Target, coenzyme A pyrophosphatase from Vibrio: MIHKWVFYKSNSEANTLFELNKNNLIQKFQFQQPVKYHVESTKRVSALAQRPLRKASVLVGFIERPHGLSVVLTKRAKHLKHHPGQISFPGGKYEKSDPSILFTAVRETQEEVGIAPEHIEIFGQMPELTTVSHFSVTPVLAFINPNHSKSIDPNEVDEAFEMPVSYMLDKKQLHSYLFTVNKDHHRVFALPYKNHFIWGMTAQIIHAMQQHIMINN

Starting minibinder: GFSEEVREILKAIFEEISEEFNGLDPREVAESFSRKDWRELMRILRRFFGVDIDEDELRELLRELFR

Here is the predicted structure of the unmutated complex.
């Protein structure tokens, strides 16, 4: 039995159940206003963008499952020097041999989680996001064939898992924390999923998707 | 003591905040925190890691982490 997730429209419109599927998702990102990131989470990072930035991309990979869409996430291997155990979309640094930043996301997904490129269908991207680590990160939007195989690289990831899109886009699950230093604000978003603490850039991307999809139902 | 996971997350949060504010020393970031900022950090620890820690304990832990 296949069940579809439904989403609630805003109070300014009829209370209509909204079903998110592959076609609705494509329309939201191809024919709607551009995705925007929260100002308080990007304010100081914009000043960092004055310097040459290294390029990177991540794959927001959507998988059709009997119970609705899911997304693929990884847990960074605990032995790595930087950001051990952090939850992120598969991805990594642009390399000179990559023909595009879109290809970077596909290549890194294969390297980290073993999903073959022929199972990945790119349908869009979100605007670049500058990180405190001096990267310009492009979230690449793709569908992943549900019949794909995964094989993680334990040198890079401890775990690959799927999170239901209905959970990811549920605003009640996303938490926001505001820090003030020297009269400037920085907002941290965080999402609990099972035993995972999803925060930082990953949660910023999720927040932006929540706003984009829910506002334009 | 607190688990290694909690220690790593605190280090990561403070390093991100430090970088957001022109690379301020994490100890200077902590000195800038109002009571509200400490409460936000305590809320993260409680909600995501099940840790109840008061502000004095948290300040001491952070001093240990960023000696």
């Amino acid at each position: 039995m296949i069940h579809k997730w439904v989403f609630y429209k805003s109070n300014s419109e009829a209370n209509t159940l909204f079903e998110l599927n592959k076609n609705n998702l494509i329309q939201k990102f191809q024919f709607q206003q551009p995705v925007k990131y929260h100002v308080e989470s990007t304010k100081r990072v914009s000043a960092l963008a004055q310097r040459p930035l290294r390029k990177a991309s991540v794959l927001v990979g959507f998988i059709e499952r009997p119970h609705g869409l899911s997304v693929v996430l990884t847990k960074r291997a605990k032995h790595l020097k930087h950001h051990p155990g952090q939850i992120s979309f598969p991805g990594g640094k642009y390399e000179k041999s990559d023909p595009s930043i879109l290809f970077t996301a596909v290549r890194e997904t294969q390297e980290e989680v073993g999903i073959a490129p022929e199972h990945i269908e790119i349908f869009g991207q979100m605007p670049e996001l500058t990180t405190v680590s001096h990267f310009s990160v492009t979230p690449v939007l793709a569908f992943i064939n549900p019949n794909h195989s995964k094989s993680i690289d334990p040198n890079e990831v401890d775990e690959a898992f799927e999170m239901p899109v209905s959970y990811m886009l549920d605003k009640k699950q996303l938490h926001s924390y505001l820090f003030t230093v020297n009269k400037d604000h920085h907002r941290v978003f965080a999402l609990p999923y099972k035993n995972h603490f999803i925060w930082g850039m990953t949660a910023q991307i999720i927040h932006a998707m929540q706003q984009h999809i829910m506002i334009n139902n | 003591g607190f688990s290694e996971e909690v220690r790593e997350i605190l280090k990561a949060i403070f390093e991100e905040i430090s970088e957001e504010f022109n690379g301020l020393d994490p100890r200077e970031v902590a000195e800038s925190f109002s009571r509200k900022d400490w409460r936000e950090l305590m809320r993260i620890l409680r909600r995501f890691f099940g840790v109840d820690i008061d502000e004095d304990e948290l300040r001491e832990l952070l001093r240990e982490l960023f000696r």

Nothing was measured experimentally; all structures and effects on binding were computed predictions.

## Design 1

Predicted binding after the binder edits Ala12→Tyr and Phe21→Tyr: greatly reduced. In helix 1, Ala12 had rested against target Trp199, whereas Tyr12 reached target Gln86 and Phe197. In the following loop, Tyr21 gained a hydrogen bond to target Asp184 but lost target His186. Binder Ile9 and Ile13 also lost their aromatic partners, suggesting that added bulk unseated helix 1, though neither edit was tested alone.

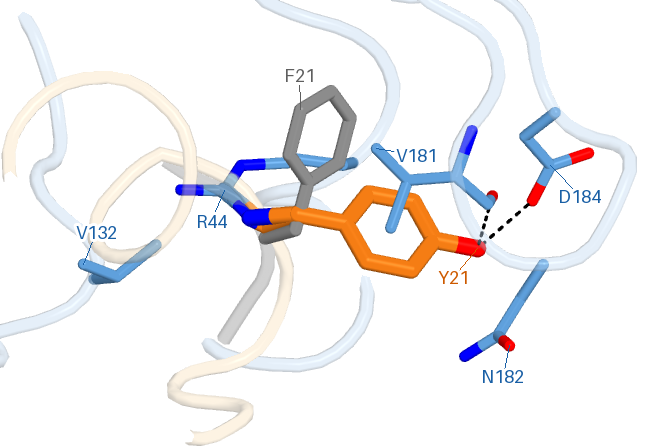
Phe21→Tyr (old side chain gray, new orange) with target Arg44, Val181 and Asp184 (blue), the old binder laid onto the new pose. Throughout, dashed lines are the polar contacts of just the one model drawn; a bond that most other predictions lack is treated as absent in the text.

## Design 2

Looked at Ala12→Trp with Phe48→Leu. Predicted call: much weaker binding. Trp12 left target Trp199 for target Pro84 and Gly85. In helix 3, Phe48 had filled a site lined by target His175, Tyr177, Ala190, Leu191, Pro192 and Phe197, of which leucine reached only Pro192 and Phe197. Excess bulk at 12, the missing ring at 48, or both could have been responsible.

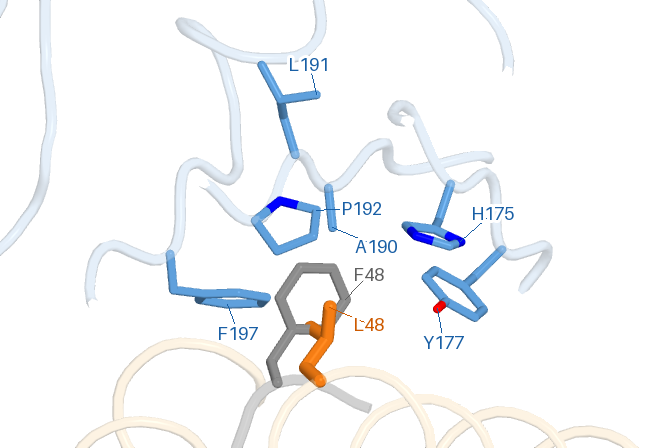
Phe48→Leu with target His175, Tyr177, Pro192 and Phe197.

## Design 3

With Leu41→Met in the binder, the complex was predicted to be about as stable as before. Leu41, in helix 3, had only grazed target Phe179, and methionine settled against it. The closer contact brought no evident benefit, and the starting design remained the parent sequence.

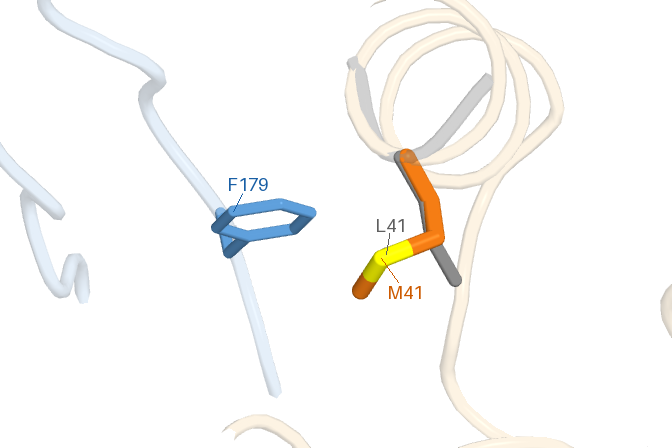
Leu41→Met beside target Phe179.

## Design 4

Once Asp37→Leu and Phe48→Arg were made, the binder was expected to grip far more loosely than the parent sequence. It could not be placed reliably, so its new contacts were unknown. Leucine could not have kept the side-chain hydrogen bond from Asp37, in helix 3, to the backbone of target Thr180, and arginine would have brought charge to a largely nonpolar site. Either might have hurt.

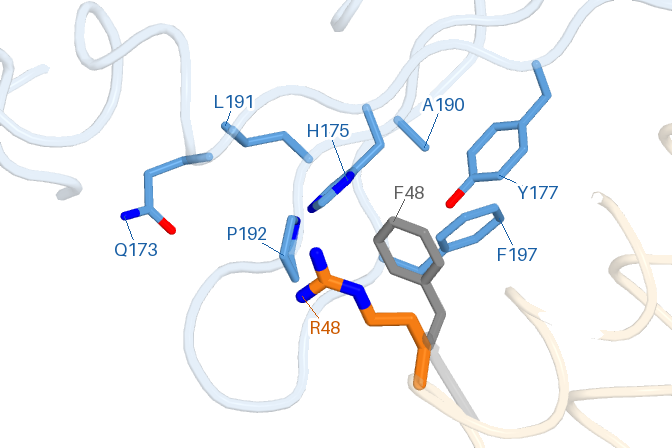
Phe48→Arg laid onto the earlier design's pose, with target His175, Tyr177, Pro192 and Phe197.

## Design 5

Modelled binding after Leu41→Ala: sharply reduced. Both residues merely brushed target Phe179, so direct contact did not explain the drop. Elsewhere, binder Ile17 lost that same ring, and binder Glu16 and Glu40 lost hydrogen bonds to the target. Since methionine had been tolerated, a sizeable nonpolar side chain at 41 may have braced the binder's helices.

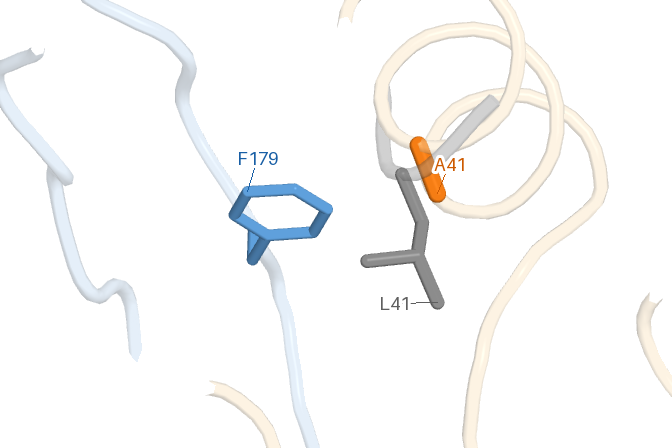
Leu41→Ala beside target Phe179.

## Design 6

Looked at Glu16→Ile with Glu19→Asp, both in helix 1. Predicted call: a large loss of binding. Both glutamates had touched target Val132, and Glu16 had also hydrogen-bonded to target His186. Ile16 kept only the contact with target Trp199, while Asp19 bonded to target His83. Binder Ile9 and Ala12 lost their packing too, as though the helix had slipped.

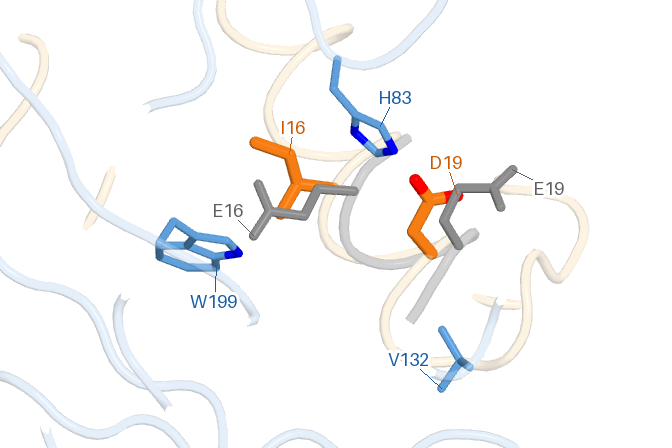
Glu16→Ile and Glu19→Asp with target His83, Val132 and Trp199, the old binder laid onto the new pose.

## Design 7

With Glu16→Ala alone, the complex was predicted to be far less stable. Alanine scarcely reached target Trp199 and gave up both target Val132 and the hydrogen bond to target His186. This isolated position 16 as important, probably for its reach, its polar tip or both.

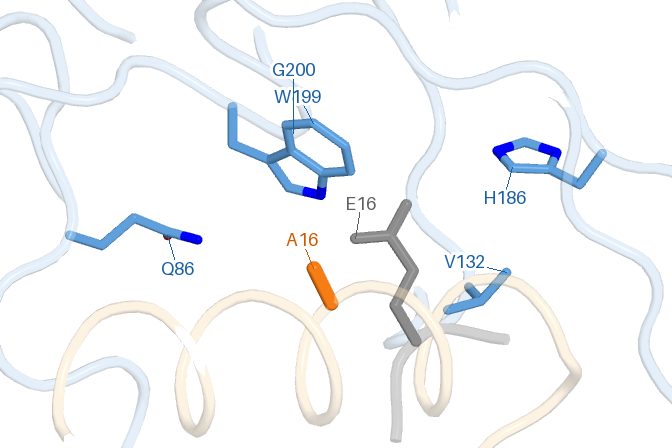
Glu16→Ala with target Val132, His186 and Trp199.

## Design 8

Once Glu16→Gln and Arg43→Glu were made, the computed grip was about as tight as that of the parent sequence, which was retained. Gln16 stayed on target Trp199, and binder Glu20 took over hydrogen bonding to target His186, perhaps compensating. In helix 3, position 43 lay against target Tyr177 with either charge. Neither original charge seemed essential, although opposing effects could have cancelled.

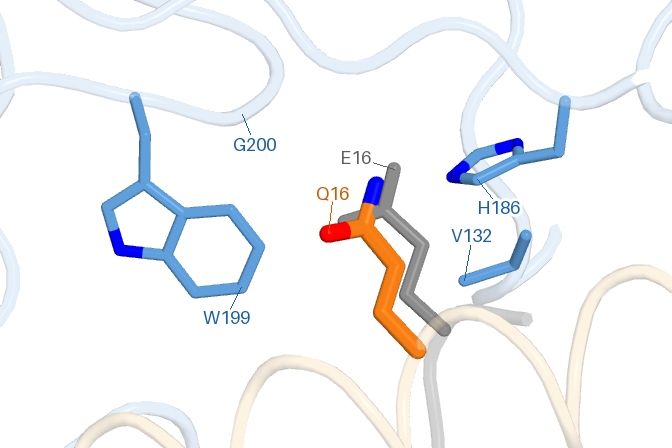
Glu16→Gln with target Val132, His186 and Trp199.

## Design 9

Predicted binding after Asp37→Glu and Glu40→Arg: reduced. These helix 3 positions kept their hydrogen bonds to the target strand's backbone, at Thr180 and Leu178 respectively, and Glu37 added another to Thr180. However, Arg40 no longer touched target Tyr177, binder Arg43 and Arg47 lost interactions with it, and binder Lys36 lost its bond to target Leu178. The longer side chains may have disturbed their neighbours.

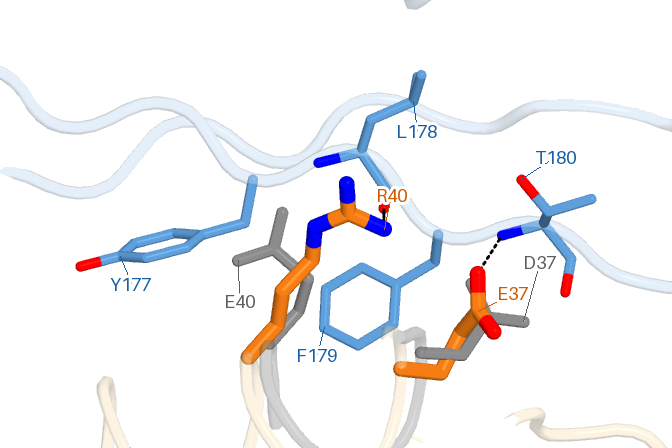
Glu40→Arg and Asp37→Glu with target Tyr177, Leu178, Phe179 and Thr180.

## Design 10

Looked at Glu20→Ala in helix 1. Predicted call: enhanced binding. Alanine kept the contact with target His186, and its backbone accepted a hydrogen bond from target Arg44. Next door, binder Phe21 gained target His185. A small side chain plausibly let this end of the helix sit more snugly. The edit was carried into the parent sequence.

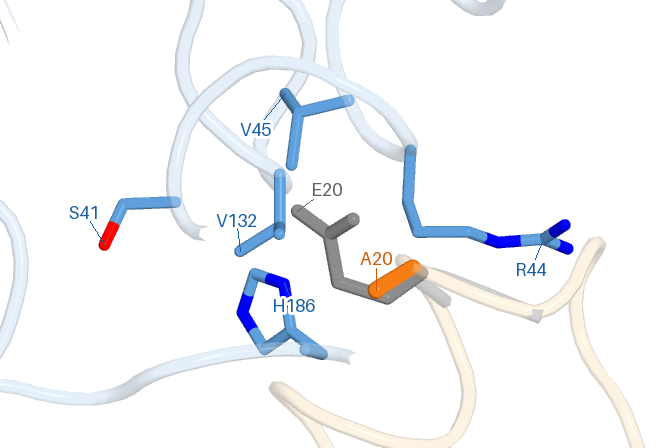
Glu20→Ala with target Arg44, Val45, Val132 and His186.

## Design 11

With Ala30→Val added, the modelled complex was less stable than that of the new parent sequence. Neither residue at this helix 2 position made lasting contact with the target, and small shifts around binder Phe48 offered no clear explanation. Valine's lower preference for helices was one possible cause.

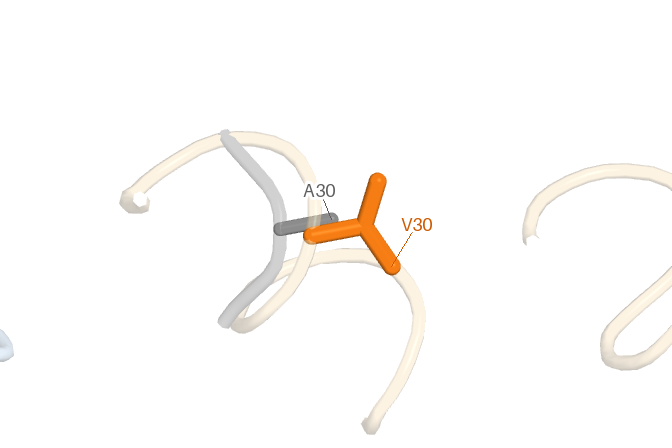
Ala30→Val, with no target residue close enough to be drawn.

## Design 12

Once Ile9→Met and Ala20→Leu were made, the binder was predicted to hold much more loosely than the parent sequence. Met9 still lay on target Phe197. Leu20 kept the backbone bond and added packing against target Arg44, Val45 and Val132, but binder Glu16 lost its bond to target His186 and binder Phe21 lost target His185. Leucine may have crowded this corner, although a cost from Met9 could not be excluded.

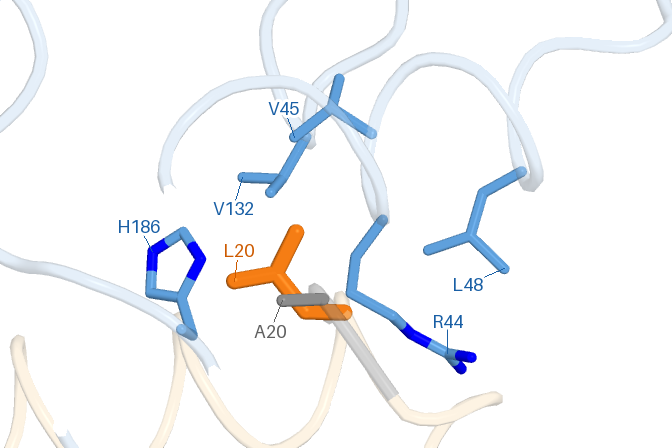
Ala20→Leu with target Arg44, Val45, Val132 and His186.

## Design 13

Computed binding after Ile13→Thr and Asn22→Ser: greatly reduced. Loop position 22 only skimmed target Arg44 either way. Thr13 stayed against target Trp199 and added a hydrogen bond to it, but binder Ala12 lost that ring and binder Glu16 lost target Val132. The new bond was possibly a poor trade for isoleucine's nonpolar surface, though the edits were not separated.

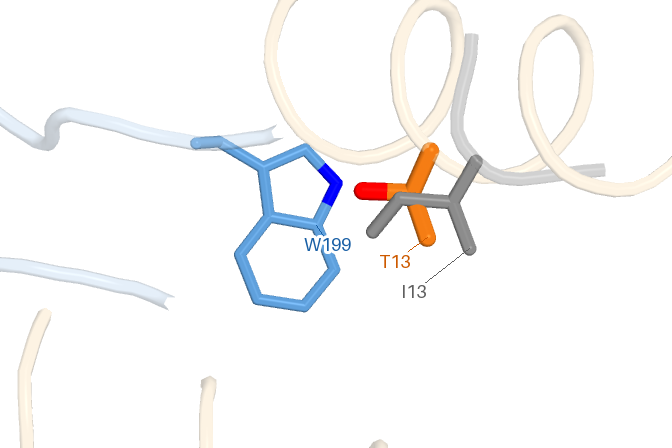
Ile13→Thr beside target Trp199.

## Design 14

Looked at Phe48→Met alone. Predicted call: much weaker binding. Methionine touched target His175, Pro192 and Phe197 but lost target Tyr177, Ala190 and Leu191, and binder Arg47 no longer bonded to Tyr177. As with leucine earlier, a nonpolar chain apparently could not stand in for a broad, flat ring.

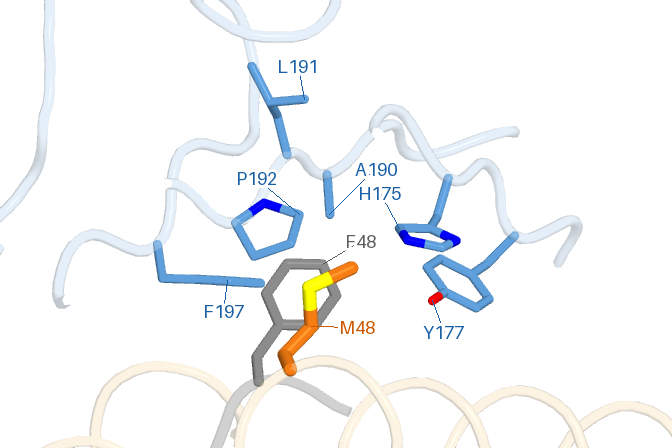
Phe48→Met with target His175, Tyr177, Pro192 and Phe197.

## Design 15

With Asp37→Thr and Leu41→Ile, the complex was expected to be less stable. Thr37 preserved the bond to the backbone of target Thr180, and both new residues touched target Phe179. Around them, binder Phe33 moved from that ring to target Val181, binder Ser34 gained a backbone bond to Thr180, and binder Lys36 lost its bond to target Leu178. Both replacements branch close to the backbone, which may have suited helix 3 poorly.

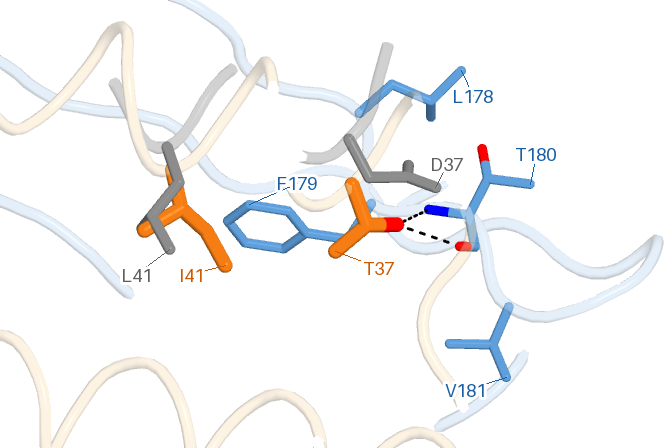
Asp37→Thr and Leu41→Ile with target Leu178, Phe179, Thr180 and Val181.

## Design 16

Once Asn22→Met and Glu40→Arg were made, the predicted grip was far looser than that of the parent sequence. Position 22 remained on the fringe of target Arg44. Arg40 kept glutamate's contacts, yet hydrogen bonds from binder Lys36 to target Leu178 and from binder Arg47 to target Tyr177 disappeared, as in design 9. The repetition suggested that arginine unsettled its positively charged neighbours, but it was never tested alone.

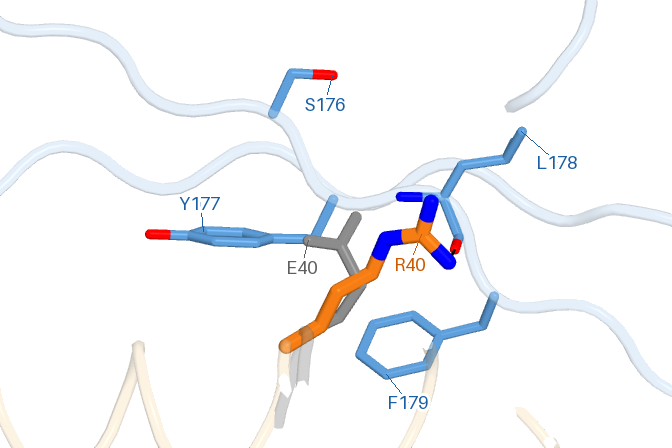
Glu40→Arg with target Ser176, Tyr177, Leu178 and Phe179.

## Design 17

Modelled binding after Glu16→Met and Phe48→Arg: sharply reduced. Met16 lost the bond to target His186 and lay against target Val188, Phe197 and Trp199. Arg48 left target Tyr177 and Phe197 and hydrogen-bonded to target Tyr167, Gln173 and His175. The binder shifted, forming salt bridges from its Glu8 to target Lys75 and Lys78, while its Ile9 and Ile13 lost their aromatic partners. The new polar contacts apparently did not repay the lost packing.

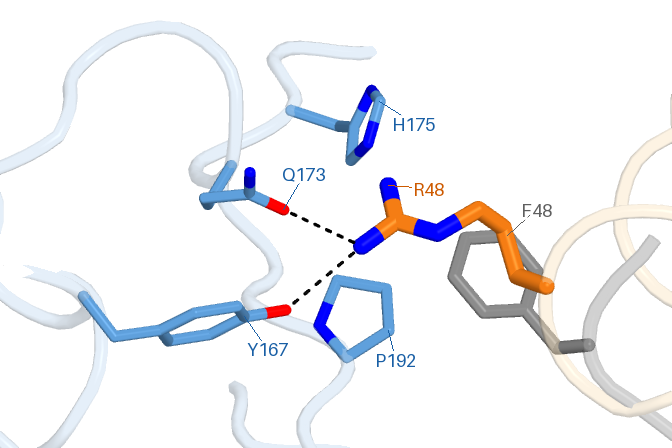
Phe48→Arg with target Tyr167, Gln173, His175 and Pro192, the old binder laid onto the new pose.

## Design 18

Looked at Ile44→Leu with Phe48→His. Predicted call: enhanced binding. In helix 3, Leu44 kept isoleucine's contacts with target Tyr177 and Phe197. His48 gave up target Ala190 and Leu191 but sat among target His175, Tyr177, Pro192 and Phe197, hydrogen-bonding to Tyr177. Histidine plausibly suited this site by combining a flat ring with a polar edge, although leucine may also have contributed. Both edits were carried forward.

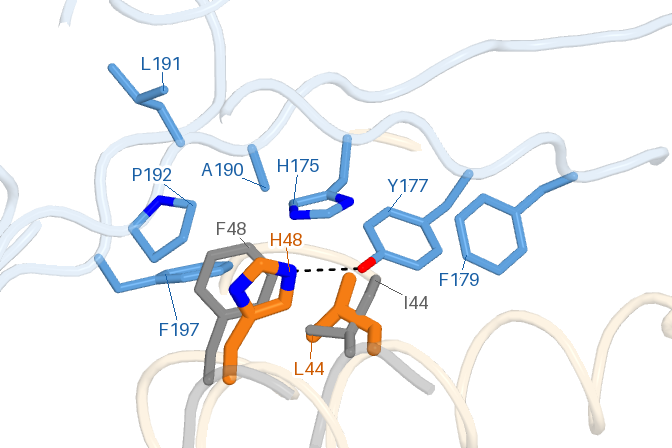
Phe48→His and Ile44→Leu with target His175, Tyr177, Pro192 and Phe197.

## What the predictions favored

The best design overall was design 18, carrying Glu20→Ala, Ile44→Leu and Phe48→His, with predicted binding far better than at the start.

Final sequence: GFSEEVREILKAIFEEISEAFNGLDPREVAESFSRKDWRELMRLLRRHFGVDIDEDELRELLRELFR

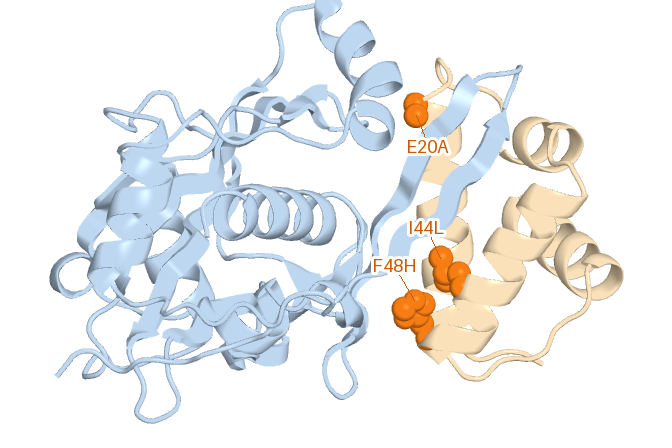
The whole final complex, with the target pale blue, the binder pale orange and the side chains that differ from the start as orange spheres.

In binder helix 1, the predictions favored nonpolar Ile9 and Ile13 and a small Ala12 against target Phe197 and Trp199. Position 16 suited a long polar side chain, with glutamate bonding to target His186. Position 20 did best as alanine, its backbone bonded to target Arg44, beside a Phe21 that spanned target Arg44, Val181, Asp184 and His186.

In binder helix 3, they favored Asp37 and Glu40 bonded to the backbone of target Thr180 and Leu178, and leucine or methionine at 41, joining binder Ile17 and Phe33 around target Phe179. Target Tyr177 was best served by a nonpolar residue at 44, a hydrogen bond from Arg47 and a flat ring at 48, particularly histidine paired with Leu44.

Single edits argued against alanine at binder positions 16 and 41, valine at 30 and methionine at 48. Paired edits argued, less directly, against bulk at 12 or 20, threonine at 13 and arginine at 40 or 48. Overall, the predictions favored preserving the aromatic packing and the hydrogen bonds along the target strand over adding new contacts at their expense.